A patch of oily side chains threaded with exposed backbone and charged groups poses a chemical problem: a binder has to displace water, and every polar group it buries needs a new partner. Here the patch consists of loops and helices on 2-dehydro-3-deoxy-D-gluconate 5-dehydrogenase from the Terrabacteria group, and the binder is a nanobody. All structures, and all verdicts on whether binding rises, falls or holds, are computed rather than measured.

Target sequence: MFTKNFALEMAPYGILANAIAPGGIITAGTSNLSADGAADEQMKAMLEKFARQIPLGRMGNLDDIGKVAVFLASQAADYMTGSLVVVDGGRLLA

Starting nanobody: DVQLVESGGGLVQPGGSLRLSCAASESIIRTGILAWYRQGPGEQRELVAVILIGGITPYADSVKGRFTISRDNAKNMVYLLMSNLRPEDTAVYYCNRGSRTPWGQGTQVTVSS

Predicted structure:
């Protein structure tokens, strides 16, 4: 809602506004879980089990989101405004 | 520098409910992954629930449907709502980020008639 209203307000000035909705994303700290300890192994196993429910078959990372942000800031998105871009590996479809 | 403090444990009858709290000394709860673990008498520590970035919440099969992990970013808190408690849920409960974060003191949950 906020993104759509802001996009409408700014469109006469040629300013675009879009948003990203991430899903199933882990951080760099989570990516390091496999390096240490029994607690880390349980976490890794749980995340791997959950990842099998994601149509793309893996958890996302911050770079997956970053690439979309770069796209939305690029000339490739010049005719996009007011959009919510879901980046979740297809999780909501499953 | 990041410390995680557990609270909310106690004695409860079978079938009862408790809500555990995990407070962080910094705002890592808003941007990080957090998990609840438990350790029963003479047992290894078991992962029971995780809350991921974006609000995704995986659970261990043993607690699925009975426990709910949640996050309150305004208060820098993560919670574990435990419902339909059973004697086998008796344990010291810990919150942690997985590796690299020291374990806290934990909070004791005892389910007994």
């Amino acid at each position: 809602m906020f993104t759509k209203n802001f996009a409408l307000e700014m469109a006469p000035y040629g300013i675009l506004a879009n948003a990203i909705a991430p899903g199933g994303i882990i951080t760099a700290g989570t990516s390091n879980l496999s390096a240490d300890g029994a607690a880390d192994e349980q976490m890794k196993a749980m995340l791997e089990k959950f990842a099998r429910q994601i149509p793309l078959g893996r958890m996302g990372n911050l770079d997956d989101i970053g690439k979309v942000a770069v796209f939305l800031a690029s000339q490739a998105a010049d005719y996009m405004t007011g959009s919510l871009v879901v980046v979740d590996g297809g999780r909501l479809l499953a | 520098d990041v410390q995680l403090v557990e609270s909310g444990g106690g004695l409860v009858q079978p079938g009862g409910s408790l809500r555990l709290s995990c407070a962080a000394s910094e705002s890592i709860i808003r941007t990080g992954i957090l998990a609840w673990y438990r350790q029963g008498p003479g047992e290894q520590r078991e992962l029971v629930a995780v809350i991921l970035i974006g609000g995704i919440t995986p659970y261990a099969d043993s607690v699925k449907g009975r426990f709910t992990i949640s996050r309150d970013n305004a208060k820098n808190m993560v919670y574990l709502l435990m419902s339909n408690l059973r004697p086998e849920d008796t344990a010291v409960y810990y919150c942690n980020r997985g590796s690299r974060t020291p374990w806290g003191q934990g909070t004791q949950v005892t389910v007994s008639s």

Numbering runs sequentially along each chain, without an antibody scheme. Every replacement is made in the binder, on the running best, which at first is the starting nanobody.

Is the predicted effect of Gly54Phe on affinity positive, negative, or null?

Result: Strongly positive. Glycine, in the binder's CDR2 loop, has no side chain and no lasting contact. Phenylalanine lays its ring against the target's Pro22, Ile25 and Leu62, plausibly covering greasy surface that was left bare. This design becomes the running best.

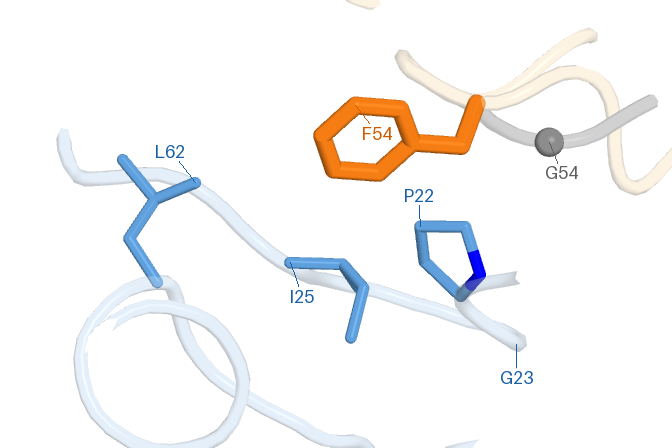
Gly54Phe beside the target's Pro22, Ile25 and Leu62, with the old side chain gray, the new one orange and target residues blue. In every panel, a dashed line is a polar contact in that particular model; the discussion ignores those that don't recur across predictions.

Is the Val50Thr design predicted to bind better, worse, or the same as the running best?

Result: Worse. Both residues at this CDR2 position touch the target's Met43 and Met46. Threonine has nearly valine's shape but trades a methyl for a hydroxyl, which probably finds poor compensation for lost water between methionines. Valine stays.

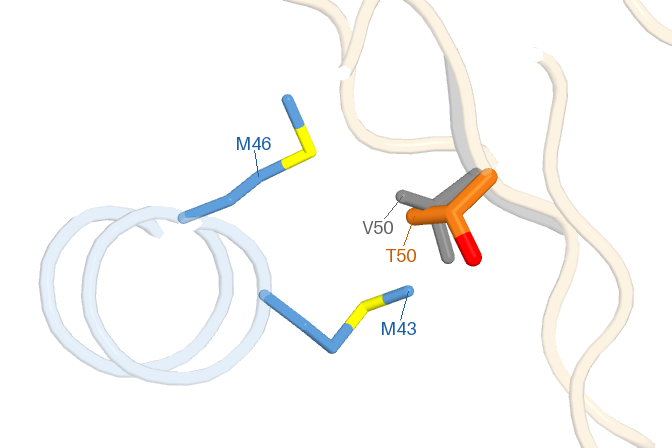
Val50Thr with the target's Met43 and Met46.

With Leu52His, would you expect a stronger or weaker binder?

Result: Much weaker, by prediction. Leucine in CDR2 rests against the target's Gly24, whereas histidine hydrogen-bonds to its Thr27. The binder's Val50, Ile53 and Ile56 each lose a contact, though Ile56 finds others. The new bond apparently cannot repay the disturbed fit, and leucine remains.

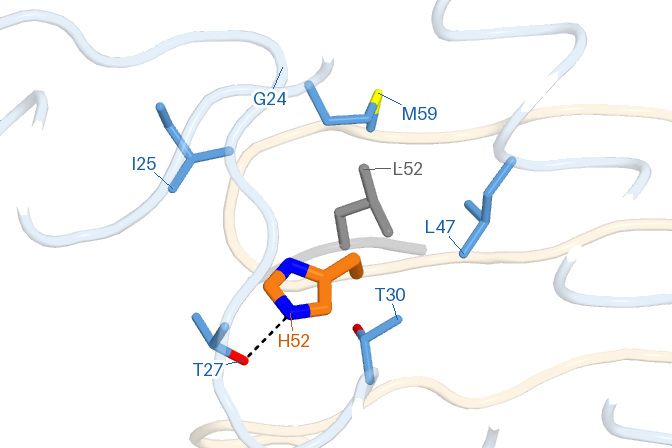
Leu52His near the target's Gly24, Ile25 and Thr27.

Good or bad for predicted binding: Ile33Thr with Ile53Arg?

Result: Very bad. In CDR1, Thr33 hydrogen-bonds to the target's Thr30 but gives up isoleucine's contact with Met43. In CDR2, Arg53 keeps the target's Thr27 and loses Ile25. Each trades oily contact for polarity, a likely cost, though their shares cannot be separated. Neither is kept.

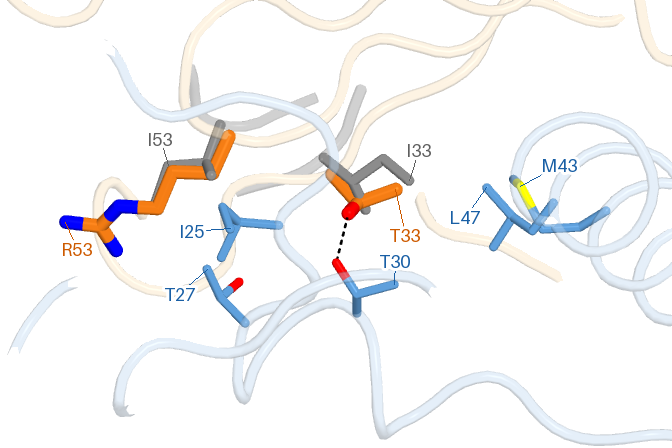
Ile33Thr and Ile53Arg with the target's Ile25, Thr27, Thr30 and Met43.

Would Phe54Met disrupt binding in the model?

Result: Yes, predicted binding drops sharply. Methionine still meets the target's Pro22 and Ile25 but misses Leu62, and neighboring binder residues let go of the target's Gly23 and Gly24. Being hydrophobic seems insufficient here: a flexible chain does not replace a broad, rigid ring. Phenylalanine stays.

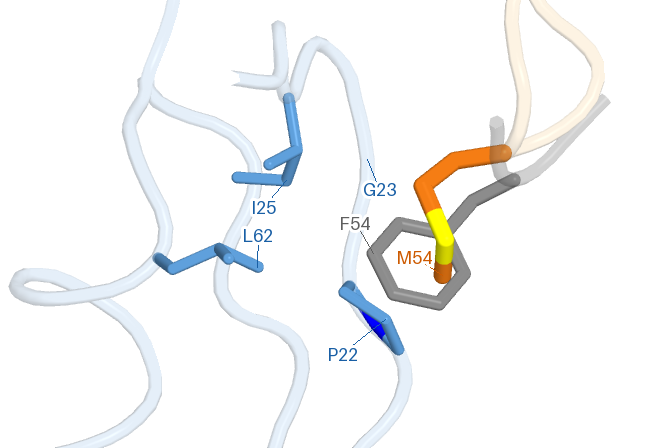
Phe54Met with the target's Pro22, Ile25 and Leu62.

Taken together, do Pro58Ile and Ser99Ala have a positive, negative, or null effect on predicted affinity?

Result: Positive. Ile58 in CDR2 touches the target's Met46 and Phe50, as proline did. In CDR3, Ala99 surrenders serine's hydrogen bonds to the target's Asp40, but touches Ala39 and bonds through its backbone to Ser34. The binder's Arg45 also gains a salt bridge, and Trp103 a contact, with the target's Asp36. The loop may settle more comfortably, but neither replacement can claim the gain alone. Both join the running best.

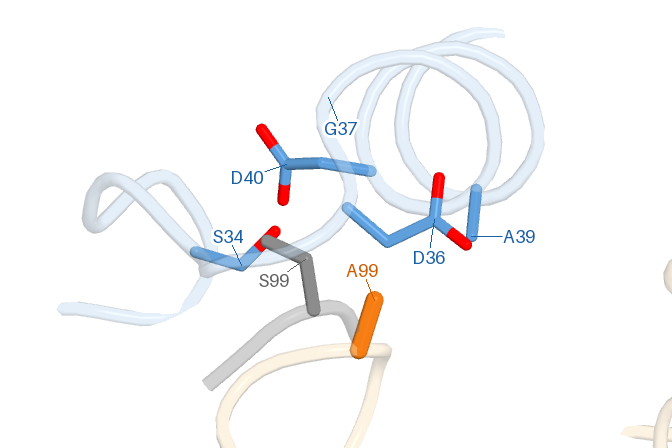
Ser99Ala among the target's Ser34, Asp36, Ala39 and Asp40.

Should the Phe54Val design bind better, worse, or the same as the running best?

Result: Far worse, the model predicts. Short, branched valine holds the target's Pro22 and Ile25 but, like methionine, lacks the Leu62 contact. That shared loss suggests the ring matters because it spans the whole patch. Valine is set aside.

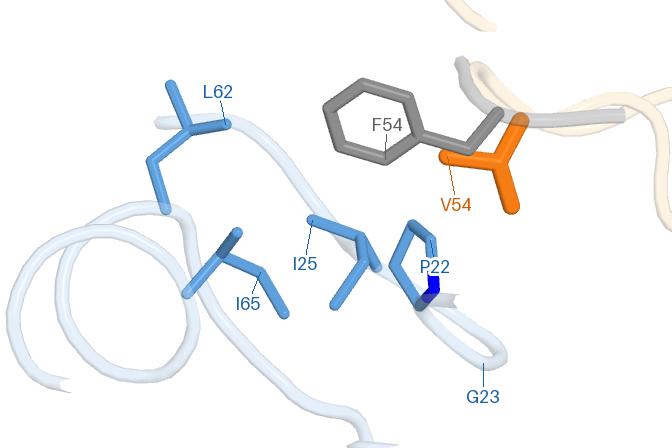
Phe54Val with the target's Pro22, Ile25 and Leu62.

If Ile33Val and Tyr59Phe were made, would you call the modelled binder stronger or weaker?

Result: Neither; comparable to before. The smaller Val33 retains the target's Thr30 and loses Met43, while CDR2 position 59 only grazes Met46 with either ring. The binder's Ala99 also loses its contacts, at no evident net cost. These conservative replacements seem tolerated, but are not carried forward.

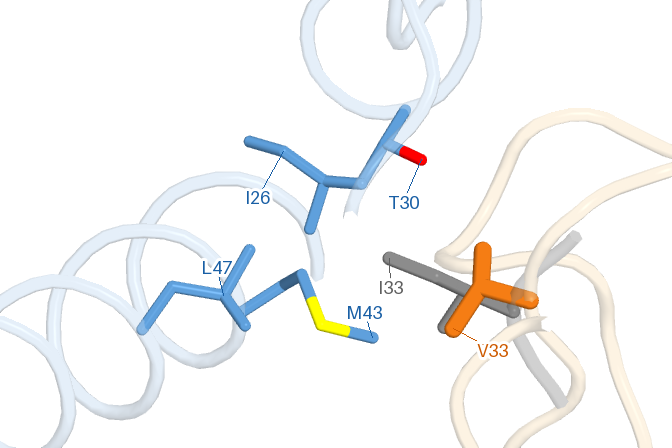
Ile33Val near the target's Thr30 and Met43.

Ile53Phe with Gly98Ile: good or bad for computed binding?

Result: Bad. Phe53 exchanges the target's Ile25 for Leu62, and Ile98 in CDR3 reaches its Leu33 and Met43, where glycine hardly made contact. However, the binder's Arg45 loses its salt bridge and Ala99 its contacts. Added bulk may displace useful interactions, though either replacement could be responsible. Both are dropped.

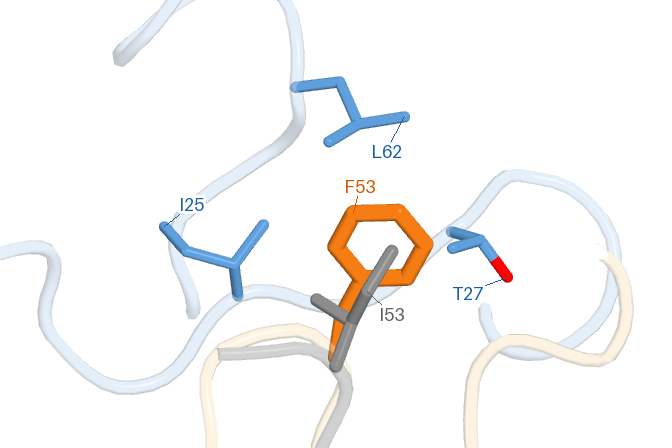
Ile53Phe with the target's Ile25, Thr27 and Leu62.

Would Leu52Ala, Ile53Leu and Ile58Leu together disrupt modelled binding?

Result: Yes, severely, by prediction. Leu58 preserves contact with the target's Met46 and Phe50, but Ala52 and Leu53 merely brush the loop around its Ile25. Even the binder's unchanged Phe54 loses the target's Leu62. CDR2 as a whole appears to loosen, and the running best stands.

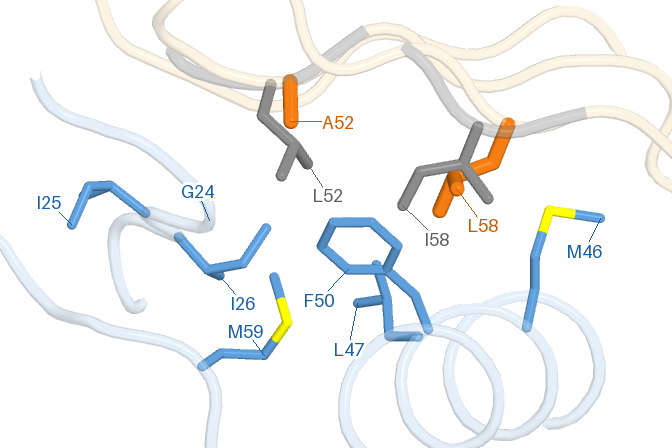
Ile58Leu and Leu52Ala with the target's Gly24, Ile25, Met46 and Phe50.

Is the combined effect of Leu52Phe, Phe54Lys and Ile56Asn on predicted affinity positive, negative, or null?

Result: Strongly negative. The original CDR2 residues cover the target's Pro22 through Ile25, along with Phe50 and Leu62. The variant cannot be placed reliably, so its contacts are unknown. Putting a charge where the ring met oily surface is a reasonable suspect, but only that. None is kept.

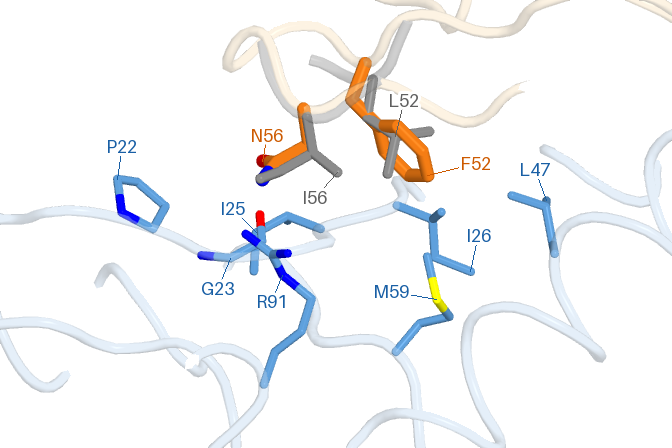
Leu52Phe and Ile56Asn laid onto the earlier design's pose, near the target's Pro22, Gly23, Ile25 and Ile26.

How does Val50Ile compare with the running best for predicted binding: better, worse, or the same?

Result: About the same. Isoleucine touches the target's Met43 and Met46 just as valine does. Set beside threonine, this suggests that staying nonpolar matters more here than an extra carbon. Valine is retained.

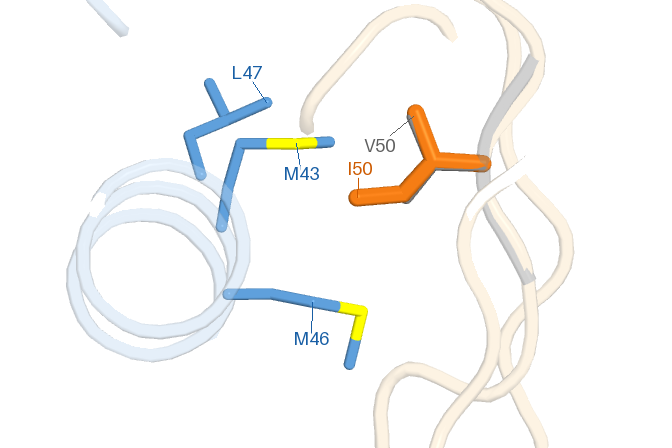
Val50Ile with the target's Met43, Met46 and Leu47.

Would you expect Ile56Asp, Gly98Trp and Arg100Glu together to make a stronger or weaker binder?

Result: Stronger, by prediction. Where glycine offered almost nothing, Trp98 lies against the target's Ile26, Met43 and Leu47 and hydrogen-bonds to Asp40. Its indole, a large nonpolar face with an NH donor, seems well suited to that mixed surface. Asp56 keeps the target's Phe50 and swaps isoleucine's contacts with Gly23 and Gly24 for a hydrogen bond to the Gly24 backbone. In CDR3, Glu100 gives up arginine's bond to the target's Gly29 backbone and touches Leu33, while neighboring Ala99 now pairs backbones with the target's Asp36. The credit belongs to the set, and all three enter the running best.

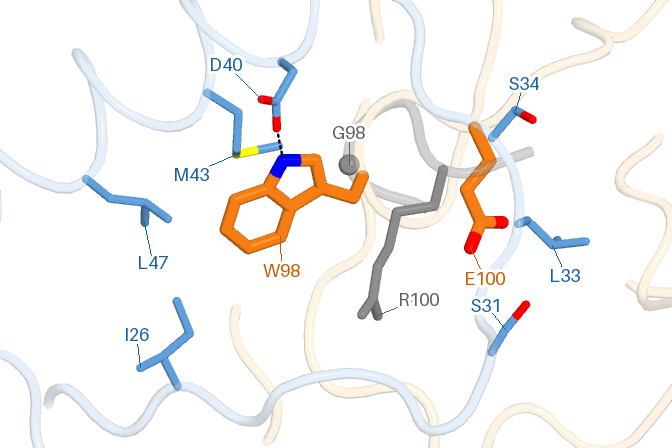
Gly98Trp and Arg100Glu with the target's Ile26, Leu33, Asp40, Met43 and Leu47.

Good or bad for predicted binding: Val50Phe, Tyr59Phe and Glu100Asp?

Result: Bad. The binder's new Phe50 adds the target's Leu47 to the methionine contacts, position 59 remains peripheral, and the shorter Asp100 loses the target's Leu33. The binder's Arg45 loses its bonds to the target's Asp36 and Gln42, and its Lys64 comes near the like-charged target Lys49. Perhaps the larger ring shifts the framework, but no single cause is isolated. The set is discarded.

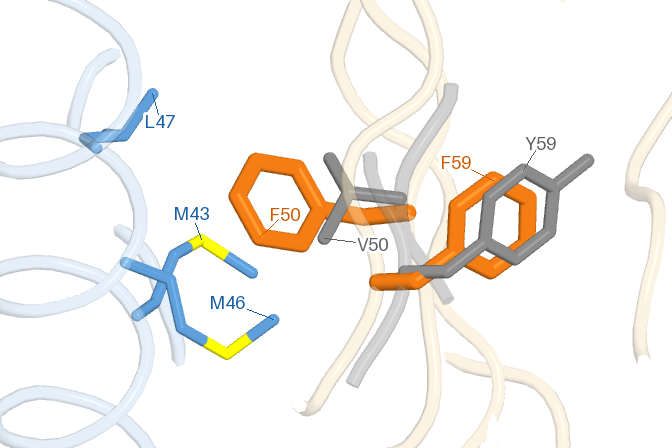
Val50Phe and Tyr59Phe with the target's Met43, Met46 and Leu47.

Would Arg30Gln with Leu52Ile disrupt computed binding?

Result: Yes, predicted binding weakens. CDR1 position 30 goes from skimming the target's Thr27 to having no stable contact. Ile52 keeps the target's Gly24 but exchanges Phe50 for Ile26, while the binder's Trp98 loses that same Ile26 and Ala99 its backbone bond to Asp36. Altered branching at 52 may unsettle CDR3, although Gln30 could contribute. Neither is adopted.

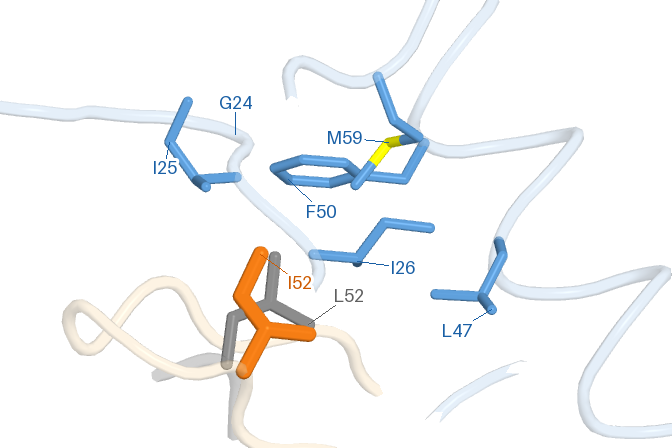
Leu52Ile with the target's Gly24, Ile26 and Phe50.

Do Phe54Asn, Ile58Pro and Glu100Arg together have a positive, negative, or null effect on predicted affinity?

Result: Strongly negative. Positions 58 and 100 return to their starting residues and keep their present target partners. Small, polar Asn54 touches only the target's Gly23, abandoning Pro22, Ile25 and Leu62. Earlier designs make the missing ring the likeliest cause, though the reversions may add to it. The running best is unchanged.

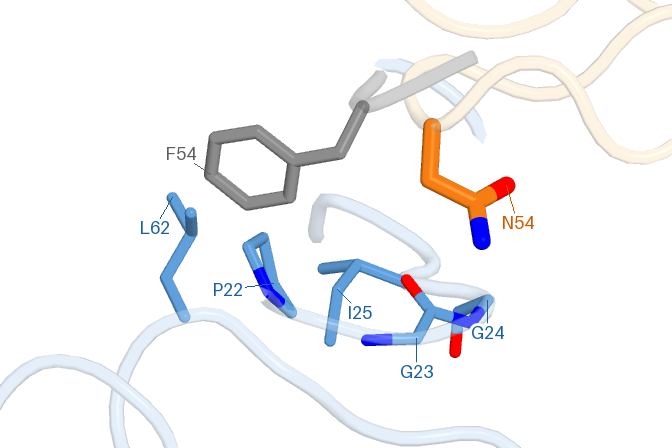
Phe54Asn with the target's Pro22, Gly23, Ile25 and Leu62.

Is the design with Ile53Gln, Phe54Glu and Ala99Val predicted to bind better, worse, or the same?

Result: Far worse. Glu54 hydrogen-bonds to the backbone of the target's Gly24 and Ile25 but forfeits the ring's nonpolar contacts. Gln53 loses the target's Ile25, and Val99 loses its Asp36, Ala39 and Asp40. The new bonds seem too little to offset these combined losses, and none of the replacements is kept.

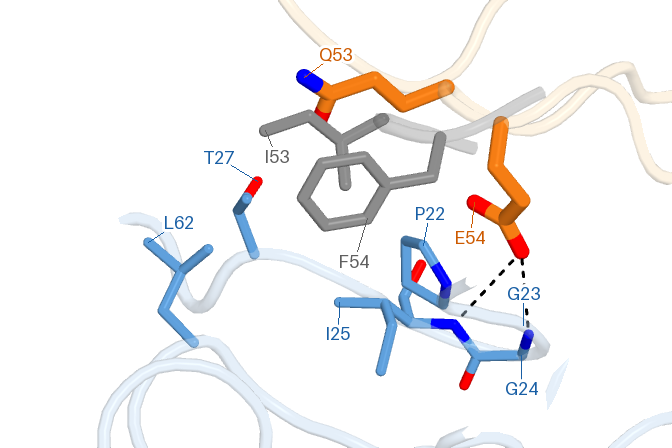
Phe54Glu and Ile53Gln with the target's Pro22, Gly24, Ile25, Thr27 and Leu62.

The overall best design therefore carries Gly54Phe, Ile56Asp, Pro58Ile, Gly98Trp, Ser99Ala and Arg100Glu. It is predicted to bind far better than the start, with moderate confidence in the modelled interface.

Final sequence: DVQLVESGGGLVQPGGSLRLSCAASESIIRTGILAWYRQGPGEQRELVAVILIFGDTIYADSVKGRFTISRDNAKNMVYLLMSNLRPEDTAVYYCNRWAETPWGQGTQVTVSS

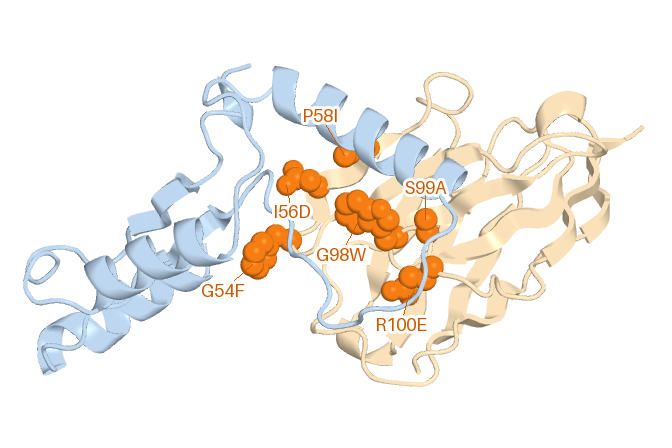
The whole final complex, with the target pale blue, the binder pale orange and side chains that differ from the start as orange spheres.

What, then, does this target want? Most clearly, the predictions favor phenylalanine at binder position 54, spanning the target's Pro22, Ile25 and Leu62. They favor leucine at 52 and a modest nonpolar side chain, valine or isoleucine, at 50 against the target's methionines.

With evidence only from combined replacements, they also favor isoleucine at 53 and 58, tryptophan at 98 across the target's Ile26, Asp40, Met43 and Leu47, and a small alanine at 99, alongside Asp56 and Glu100. Around this largely nonpolar center, the best model holds salt bridges from the binder's Arg45 and Asp61 to the target's Asp36 and Lys49.

The predictions argue against shrinking or charging position 54, placing polar groups at 50 or 52, and adding bulk that costs neighbors their contacts. Designs that buy a hydrogen bond by giving up nonpolar contact mostly fare poorly; the predictions favor hydrogen bonds that come with the oily surface still covered.